Editing an antibody Fv against a DUF2087 domain-containing protein

The target was a DUF2087 domain-containing protein from Arthrobacter terrae: MLTGIPRNAADRDEVLAHLVIRLFGTEDVLSEPEVNRLLSTVTADVPTLRRALVDFAFLRRDRDGSLYWRTA

The starting binder was an antibody Fv: VH: EVQLVQSGGGLVKPGGSLRLSCAASGITLSSGATSWVRQAPGKGLEWVSVIYRLGLILYADSVKGRFTISRDNSKNTLYLQMNSLRAEDTAVYYCARFSDNPESYRAFEYWGQGTLVTVSS VL: DIQMTQSPSSLSASVGDRVTITCRASQSIGYRLNWYQQKPGKAPKLLIYAASNLQSGVPSRFSGSGSETEFTLTISSLHPDDFATYYCQQGYSAPPITFGQGTKVEIK

Structure prediction before any mutation:
Amino acid sequence: MLTGIPRNAADRDEVLAHLVIRLFGTEDVLSEPEVNRLLSTVTADVPTLRRALVDFAFLRRDRDGSLYWRTA
Amino acid sequence: EVQLVQSGGGLVKPGGSLRLSCAASGITLSSGATSWVRQAPGKGLEWVSVIYRLGLILYADSVKGRFTISRDNSKNTLYLQMNSLRAEDTAVYYCARFSDNPESYRAFEYWGQGTLVTVSS
Amino acid sequence: DIQMTQSPSSLSASVGDRVTITCRASQSIGYRLNWYQQKPGKAPKLLIYAASNLQSGVPSRFSGSGSETEFTLTISSLHPDDFATYYCQQGYSAPPITFGQGTKVEIK
Repeated sequence: MLTGIPRNAADRDEVLAHLVIRLFGTEDVLSEPEVNRLLSTVTADVPTLRRALVDFAFLRRDRDGSLYWRTA
Repeated sequence: EVQLVQSGGGLVKPGGSLRLSCAASGITLSSGATSWVRQAPGKGLEWVSVIYRLGLILYADSVKGRFTISRDNSKNTLYLQMNSLRAEDTAVYYCARFSDNPESYRAFEYWGQGTLVTVSS
Repeated sequence: DIQMTQSPSSLSASVGDRVTITCRASQSIGYRLNWYQQKPGKAPKLLIYAASNLQSGVPSRFSGSGSETEFTLTISSLHPDDFATYYCQQGYSAPPITFGQGTKVEIK
């Protein structure tokens, strides 16, 4: 269970990369509820982690926010 | 004072191998993320590979399967093993350390002096 | 992959001139843009991170601006020490990390 996203930029990058590789397949296209379910296995603060994965380009979402896919 | 001092390099024929070294002082390589970045003569900068504190490694597609990044923490030294070298690998190779600043976004704060690798018949 | 395109490729200027260099990203990268200075035979030096933040030890005549896809590096009054090649670099996504092709600033 992740207790928080590291403040150090390199550590943050490493943690987010490991999580995206572990939780998402390269061919996966997921709804937001499906993303949330996967993230809930590693954090209690799903919105913060989901936002960080998008902000640092480990996930991408479509314009409507309905679909997510792995980009790293 | 942070210093990244590089060694290795030289002239090698296509298909050959070389190992580059980057020895750090004033900073511990195992406390952050360090990359190789290369620059072909008269050309721009191209990222090659990174190794992170906990051992995550990423490569540019152009070098995957041929190059291996590694770090020896007891020597505070970063390595790049380059195999199956091609003419397009000819470049000055820099080691470069990511900034740890939370407000930076994959910025390269510290750089080695560069080492020339020439791949030519 | 995110392509970074700089303009101009080169420029000639005199000491004291205001110099502006532009960098464009092939997609939005927010503020995740870094600038470097490189002199012949030397490693790049970080000037600006996150579009507009001046790196420690860099003279205040250097400034950066822009967001999303369009970014500018400005030297308010060119010094002899500023004749160099300048590179932008996106920090938004990896792999790969990508750089602009460079802008050479030459003495007129």

Binder residues carry the prefix H: (heavy chain) or L: (light chain), target residues carry none, and numbering is sequential along each chain. All structures and binding effects described here, however plausible, were computed and not measured.

The site included a largely acidic helical stretch from Ala9 to Glu14, the loop before it, and a second region around Asp55, Phe56 and Ala57. In CDR-H2, the backbone from H:Arg53 to H:Leu56 hydrogen-bonded to Glu14, H:Arg53 paired with Asp11, and H:Tyr52 lay over Ala10, Asp13 and Glu14. In CDR-H3, H:Asp100 met Asn8, H:Pro102 met Arg7, H:Tyr105 rested against Phe56, and H:Arg106 formed a salt bridge with Asp13. From the light chain, L:Arg32 reached the backbone of Asp55 and L:Tyr92 covered Ala57. Each variant was made from, and compared with, the best design so far, called the reference.

The first variant, H:P102Q + L:Y92V, was predicted to be severely damaging. H:Pro102 had leaned on Arg7 and made a backbone hydrogen bond to Arg12, while L:Tyr92 had covered Ala57. The variant could not be placed reliably on the target. Loosening CDR-H3 or removing a broad ring from CDR-L3 could each explain this.

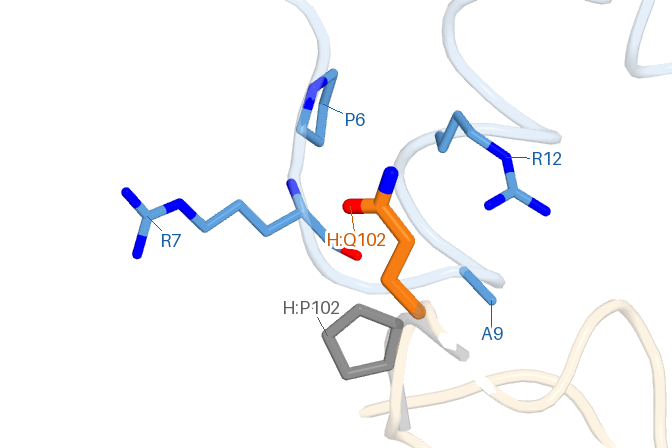
H:P102Q near target Pro6, Arg7, Ala9 and Arg12, with the old side chain gray, the new one orange and target residues blue. Each close-up shows one of several predicted models, with close polar atoms joined by dashes; the discussion ignores those that don't recur across predictions.

With H:D100N + L:A94V, predicted affinity rose, and the variant became the reference. H:Asn100 stayed against Asn8 but exchanged the aspartate's hydrogen bond there for a main-chain bond with Ala9. L:Ala94 had grazed Ala72, whereas the valine found no regular partner. Elsewhere, L:Arg32 gained packing and a salt bridge with Asp55. Removing a negative charge near an acidic helix may have helped, although neither edit was tested alone.

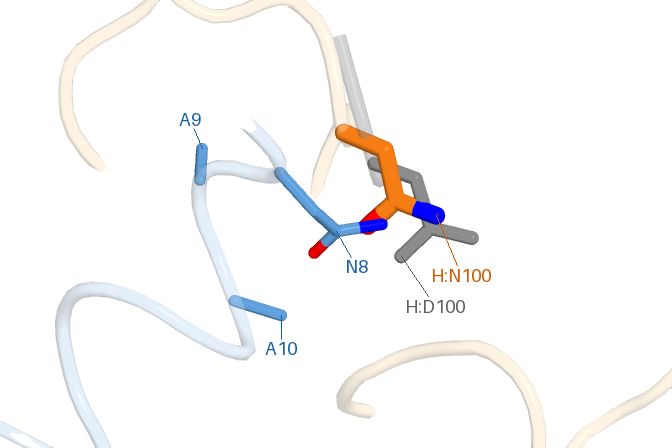
H:D100N beside target Asn8, Ala9 and Ala10.

H:G32N + L:Y92I greatly reduced predicted binding. H:Gly32, in CDR-H1, had only brushed Ala10, and L:Tyr92 had lain against Ala57. No dependable complex emerged to show the new contacts. There may be little room for a side chain at the glycine, but the lost ring was also a candidate cause.

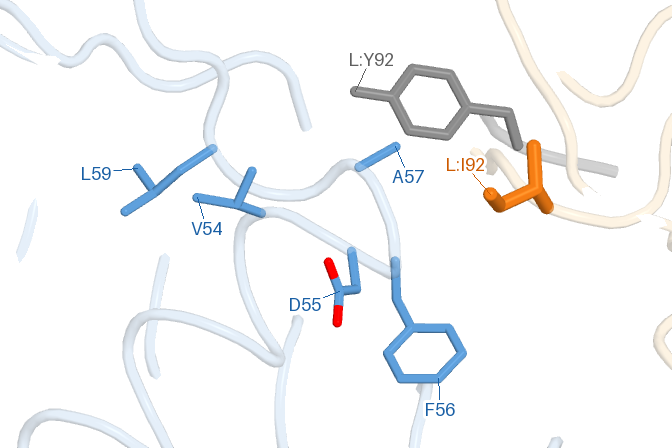
L:Y92I with the target segment Val54 to Ala57 and Leu59.

On its own, L:Y92I was expected to reduce affinity, though less severely. Isoleucine still touched Ala57, so mere contact was evidently insufficient; a flat aromatic ring probably covers this surface better than a branched aliphatic group. The comparison also suggested that H:G32N had added to the previous loss.

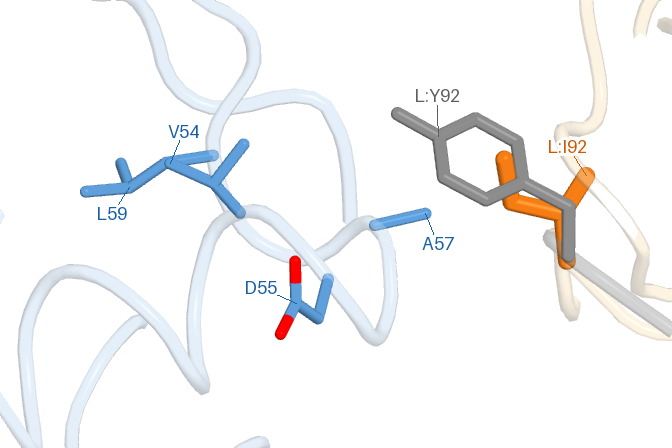
L:Y92I beside target Val54, Asp55, Ala57 and Leu59.

Predicted affinity fell with the CDR-L1 pair L:Y31N + L:R32Y. Neither residue at L:31 engaged the target consistently. L:Arg32 had held Asp55 by packing, a salt bridge and a hydrogen bond to its backbone, and tyrosine replaced these with contact to Phe56. CDR-H3 also lost backbone hydrogen bonds to Ala9 and Arg12. Aromatic packing apparently did not repay the polar losses.

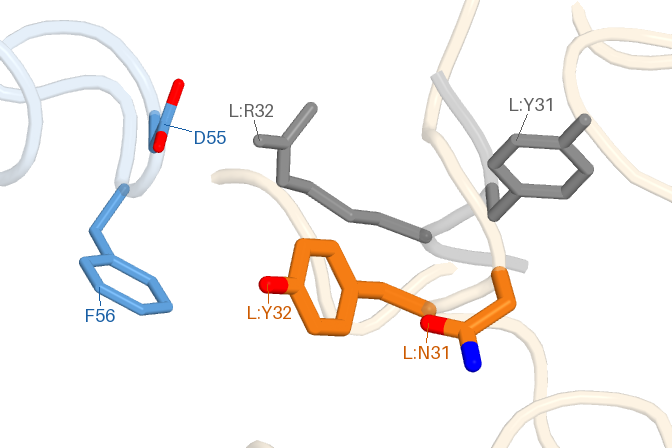
L:Y31N + L:R32Y with target Asp55 and Phe56.

The combination L:R32Y + L:Y92I was predicted to be highly damaging. It replaced the light-chain partners of both Asp55 and Ala57, and the binding arrangement became uncertain. These neighboring contacts plausibly worked together to secure that side of the interface.

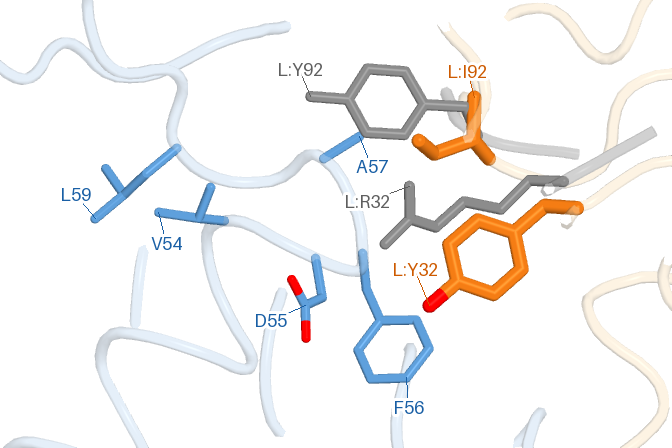
L:R32Y + L:Y92I facing target Val54 to Ala57 and Leu59.

For H:G32E + H:L54P, predicted binding was sharply reduced. The new contacts could not be established, but both edits were chemically suspect. Glutamate put bulk and negative charge where glycine had approached Ala10, next to acidic Asp11. Proline has no backbone NH to donate, which could have broken the hydrogen bond from H:Leu54 to Glu14.

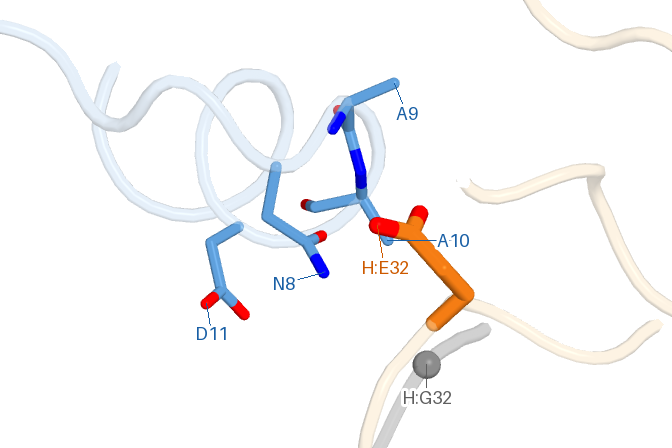
H:G32E, overlaid on the reference pose, near target Asn8 to Asp11.

H:L58F + H:N100P lowered predicted affinity. H:Phe58 reached Val29 and Leu67, where the CDR-H2 leucine had made no lasting contact. However, H:Pro100 gave up both the Asn8 contact and the main-chain bond to Ala9, the binder shifted, and L:Gln27 lost a hydrogen bond to Arg60. New hydrophobic contacts need not be a net gain when existing ones are disturbed.

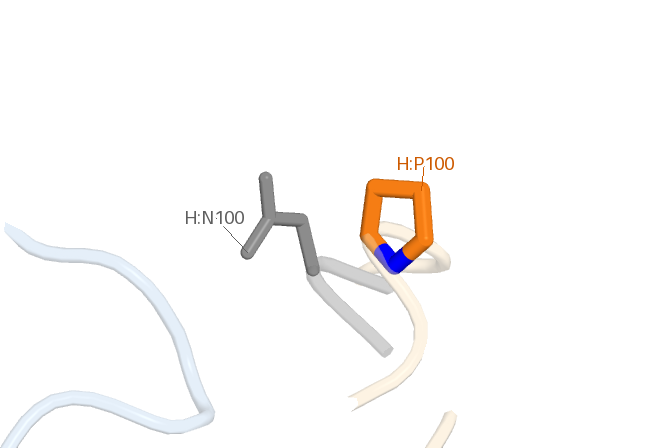
H:N100P, with the old binder overlaid on the new pose and no target residue near enough to draw.

The single edit H:Y52F was expected to reduce affinity greatly. H:Tyr52 had spanned Ala10, Asp13 and Glu14 and hydrogen-bonded to Asp13. Phenylalanine lacks only the hydroxyl, yet no trustworthy placement remained. A polar ring tip may suit this charged surface, but the result did not establish that the hydrogen bond itself was responsible.

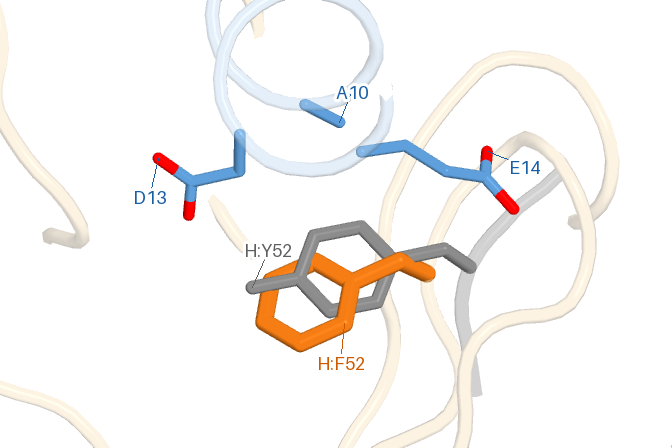
H:Y52F, overlaid on the reference pose, with target Ala10, Asp13 and Glu14.

H:Y105A + L:P95W was predicted to be advantageous and was carried forward. Alanine gave up the tyrosine's contact with Phe56. In CDR-L3, where proline had just reached Ala72, L:Trp95 settled against Ile21, Phe58 and Ala72. L:Val94 now met Phe58, H:Arg106 pressed against Asp13, and L:Arg32 traded its packing and salt bridge with Asp55 for contact with Phe56. H:Ser104 lost a backbone bond to Arg12. Covering a hydrophobic patch with the large indole ring seemed the likeliest source of the gain, though this pair alone could not show it.

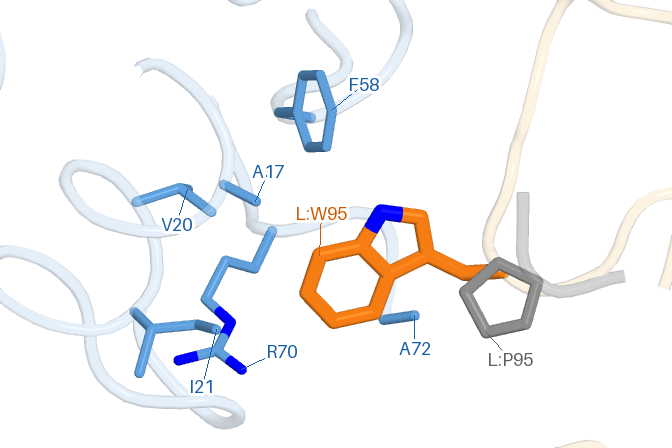
L:P95W among target Ala17, Val20, Ile21, Phe58, Arg70 and Ala72.

Predicted binding improved with H:F98N, which joined the reference. H:Phe98, at the base of CDR-H3, had only skimmed Asp13, and asparagine made no persistent contact. H:Leu56 gained contact with Ala17, while H:Tyr52 lost its hydrogen bond to Asp13, so that bond was dispensable here. The contacts did not clearly explain the improvement.

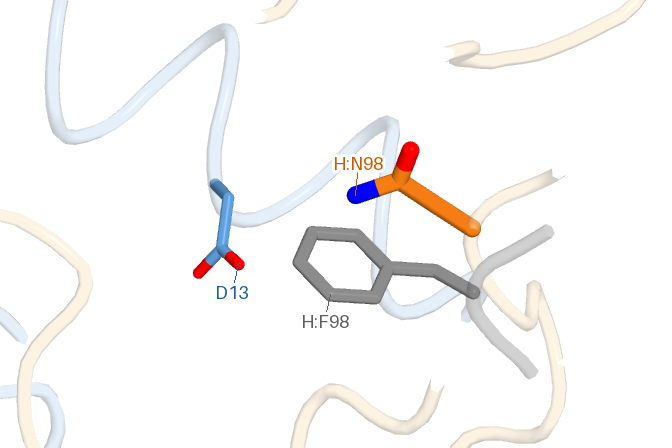
H:F98N near target Asp13.

With H:A33D + H:Y52W, predicted affinity fell steeply. H:Ala33 had sat at the edge of Ala10, which H:Tyr52 also covered along with Asp13 and Glu14. The modelled complex was too uncertain to interpret. Aspartate may have been repelled by the acidic helix, or tryptophan may have been too large for the tyrosine's place.

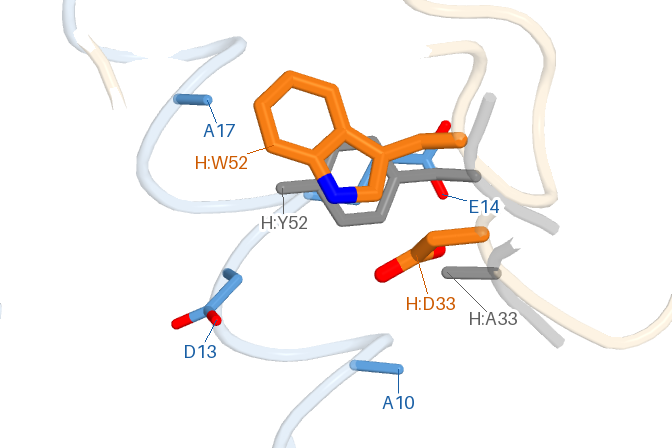
H:A33D + H:Y52W beside target Ala10, Asp13, Glu14 and Ala17.

H:N100S was predicted to be tolerated, with no clear gain, so the reference kept asparagine. Serine lost the packing against Asn8 but preserved the main-chain bond to Ala9. Taken with the aspartate and proline designs, which both lacked that bond, this suggested that backbone pairing mattered more here than side-chain contact.

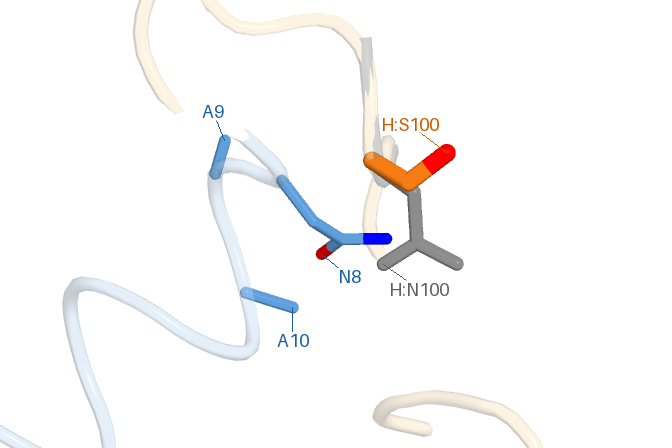
H:N100S beside target Asn8, Ala9 and Ala10.

H:A105R + L:W95P caused a large drop in predicted binding. In the reference, L:Trp95 touched Ala17, Val20, Ile21, Phe58, Thr71 and Ala72; proline retained only Ala72. L:Val94 also left Phe58, and L:Arg32 left Phe56. Unlike alanine, H:Arg105 reached Phe56 and formed a salt bridge with Asp55, but it lay close to the like charge of Arg12. Both the uncovered patch and this repulsion may have contributed.

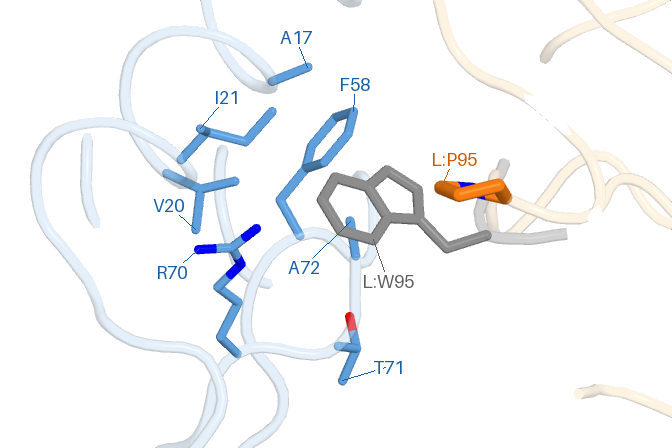
L:W95P among target Ala17, Val20, Ile21, Phe58 and Arg70 to Ala72.

The reversion H:A105Y left predicted binding essentially unchanged, and alanine was retained. Tyrosine recovered its contact with Phe56, apparently to little effect. Because the two residues performed alike, the earlier gain from H:Y105A + L:P95W could reasonably be assigned to the tryptophan.

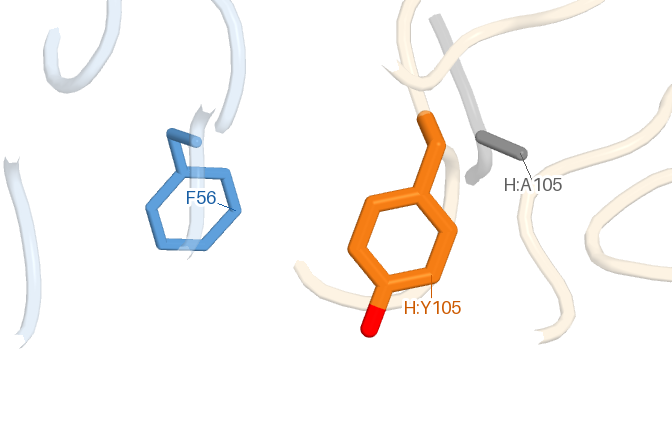
H:A105Y next to target Phe56.

H:L58V was expected to have little effect on affinity and was not adopted. Leucine had made glancing contact with Ile21, which the shorter valine did not maintain. H:Asn100 gained a hydrogen bond to Asn8, while packing was lost between H:Tyr52 and Asp13, H:Leu56 and Ala17, and L:Trp95 and Val20. These changes were presumably minor or offsetting.

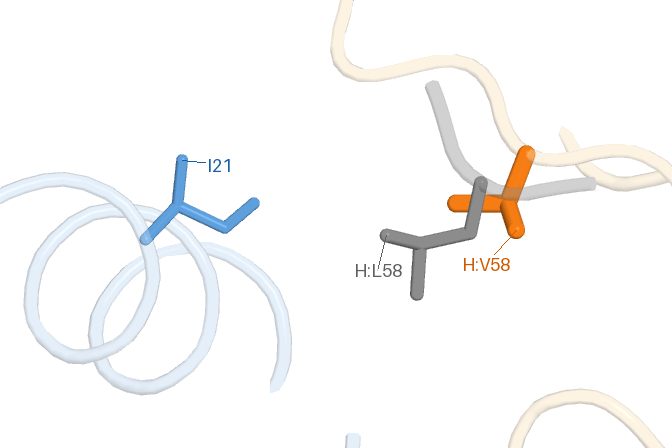
H:L58V near target Ile21.

H:L54N + H:S99M was predicted to be strongly damaging. H:Leu54 had both lain against Glu14 and bonded to it through the backbone, and H:Ser99 had lightly touched Ala9 and Ala10. The variant had no well-defined position on the target. Asparagine may have altered the loop around Glu14, or methionine may have crowded the start of the helix; the two effects could not be separated.

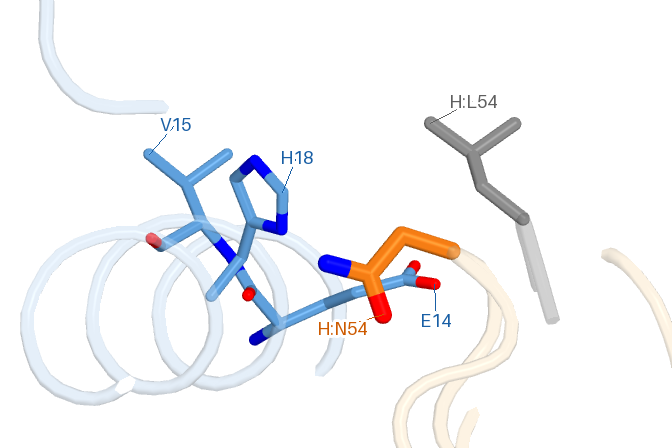
H:L54N, overlaid on the reference pose, near target Glu14, Val15 and His18.

The best design overall carried H:F98N + H:D100N + H:Y105A + L:A94V + L:P95W. Its predicted binding was greatly improved over the start, and its interface was modelled with confidence.

Its sequence was: VH: EVQLVQSGGGLVKPGGSLRLSCAASGITLSSGATSWVRQAPGKGLEWVSVIYRLGLILYADSVKGRFTISRDNSKNTLYLQMNSLRAEDTAVYYCARNSNNPESARAFEYWGQGTLVTVSS VL: DIQMTQSPSSLSASVGDRVTITCRASQSIGYRLNWYQQKPGKAPKLLIYAASNLQSGVPSRFSGSGSETEFTLTISSLHPDDFATYYCQQGYSVWPITFGQGTKVEIK

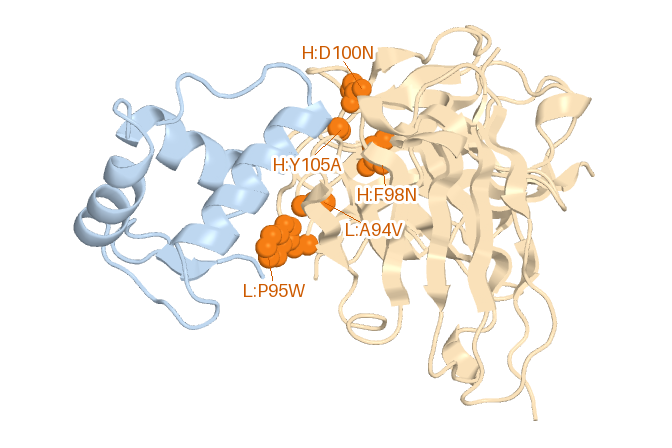
The whole final complex, with the target pale blue, the binder pale orange and side chains that differ from the start as orange spheres.

The predictions favored a binder that holds the acidic helix with polar groups and covers the nearby hydrophobic patch with a large ring. On the heavy chain, this meant tyrosine at H:52, an undisturbed backbone from H:53 to H:56 around Glu14, and arginines at H:53 and H:106 facing Asp11 and Asp13, although those arginines were never varied. Asparagine or serine at H:100 allowed backbone pairing with Ala9, proline at H:102 met Arg7, and asparagine was preferred to phenylalanine at H:98. On the light chain, the predictions favored tryptophan at L:95 for the patch around Ile21 and Phe58, tyrosine at L:92 over Ala57, and arginine at L:32 beside Asp55 and Phe56. Alanine or tyrosine served at H:105, and leucine or valine at H:58.

The clearest changes to avoid were phenylalanine at H:52 and a branched aliphatic residue at L:92. On the weaker evidence of paired edits, the predictions also disfavored proline at H:54 or H:100, added bulk or negative charge at H:32 and H:33, a long side chain at H:99, and positive charge at H:105 near the target's Arg12.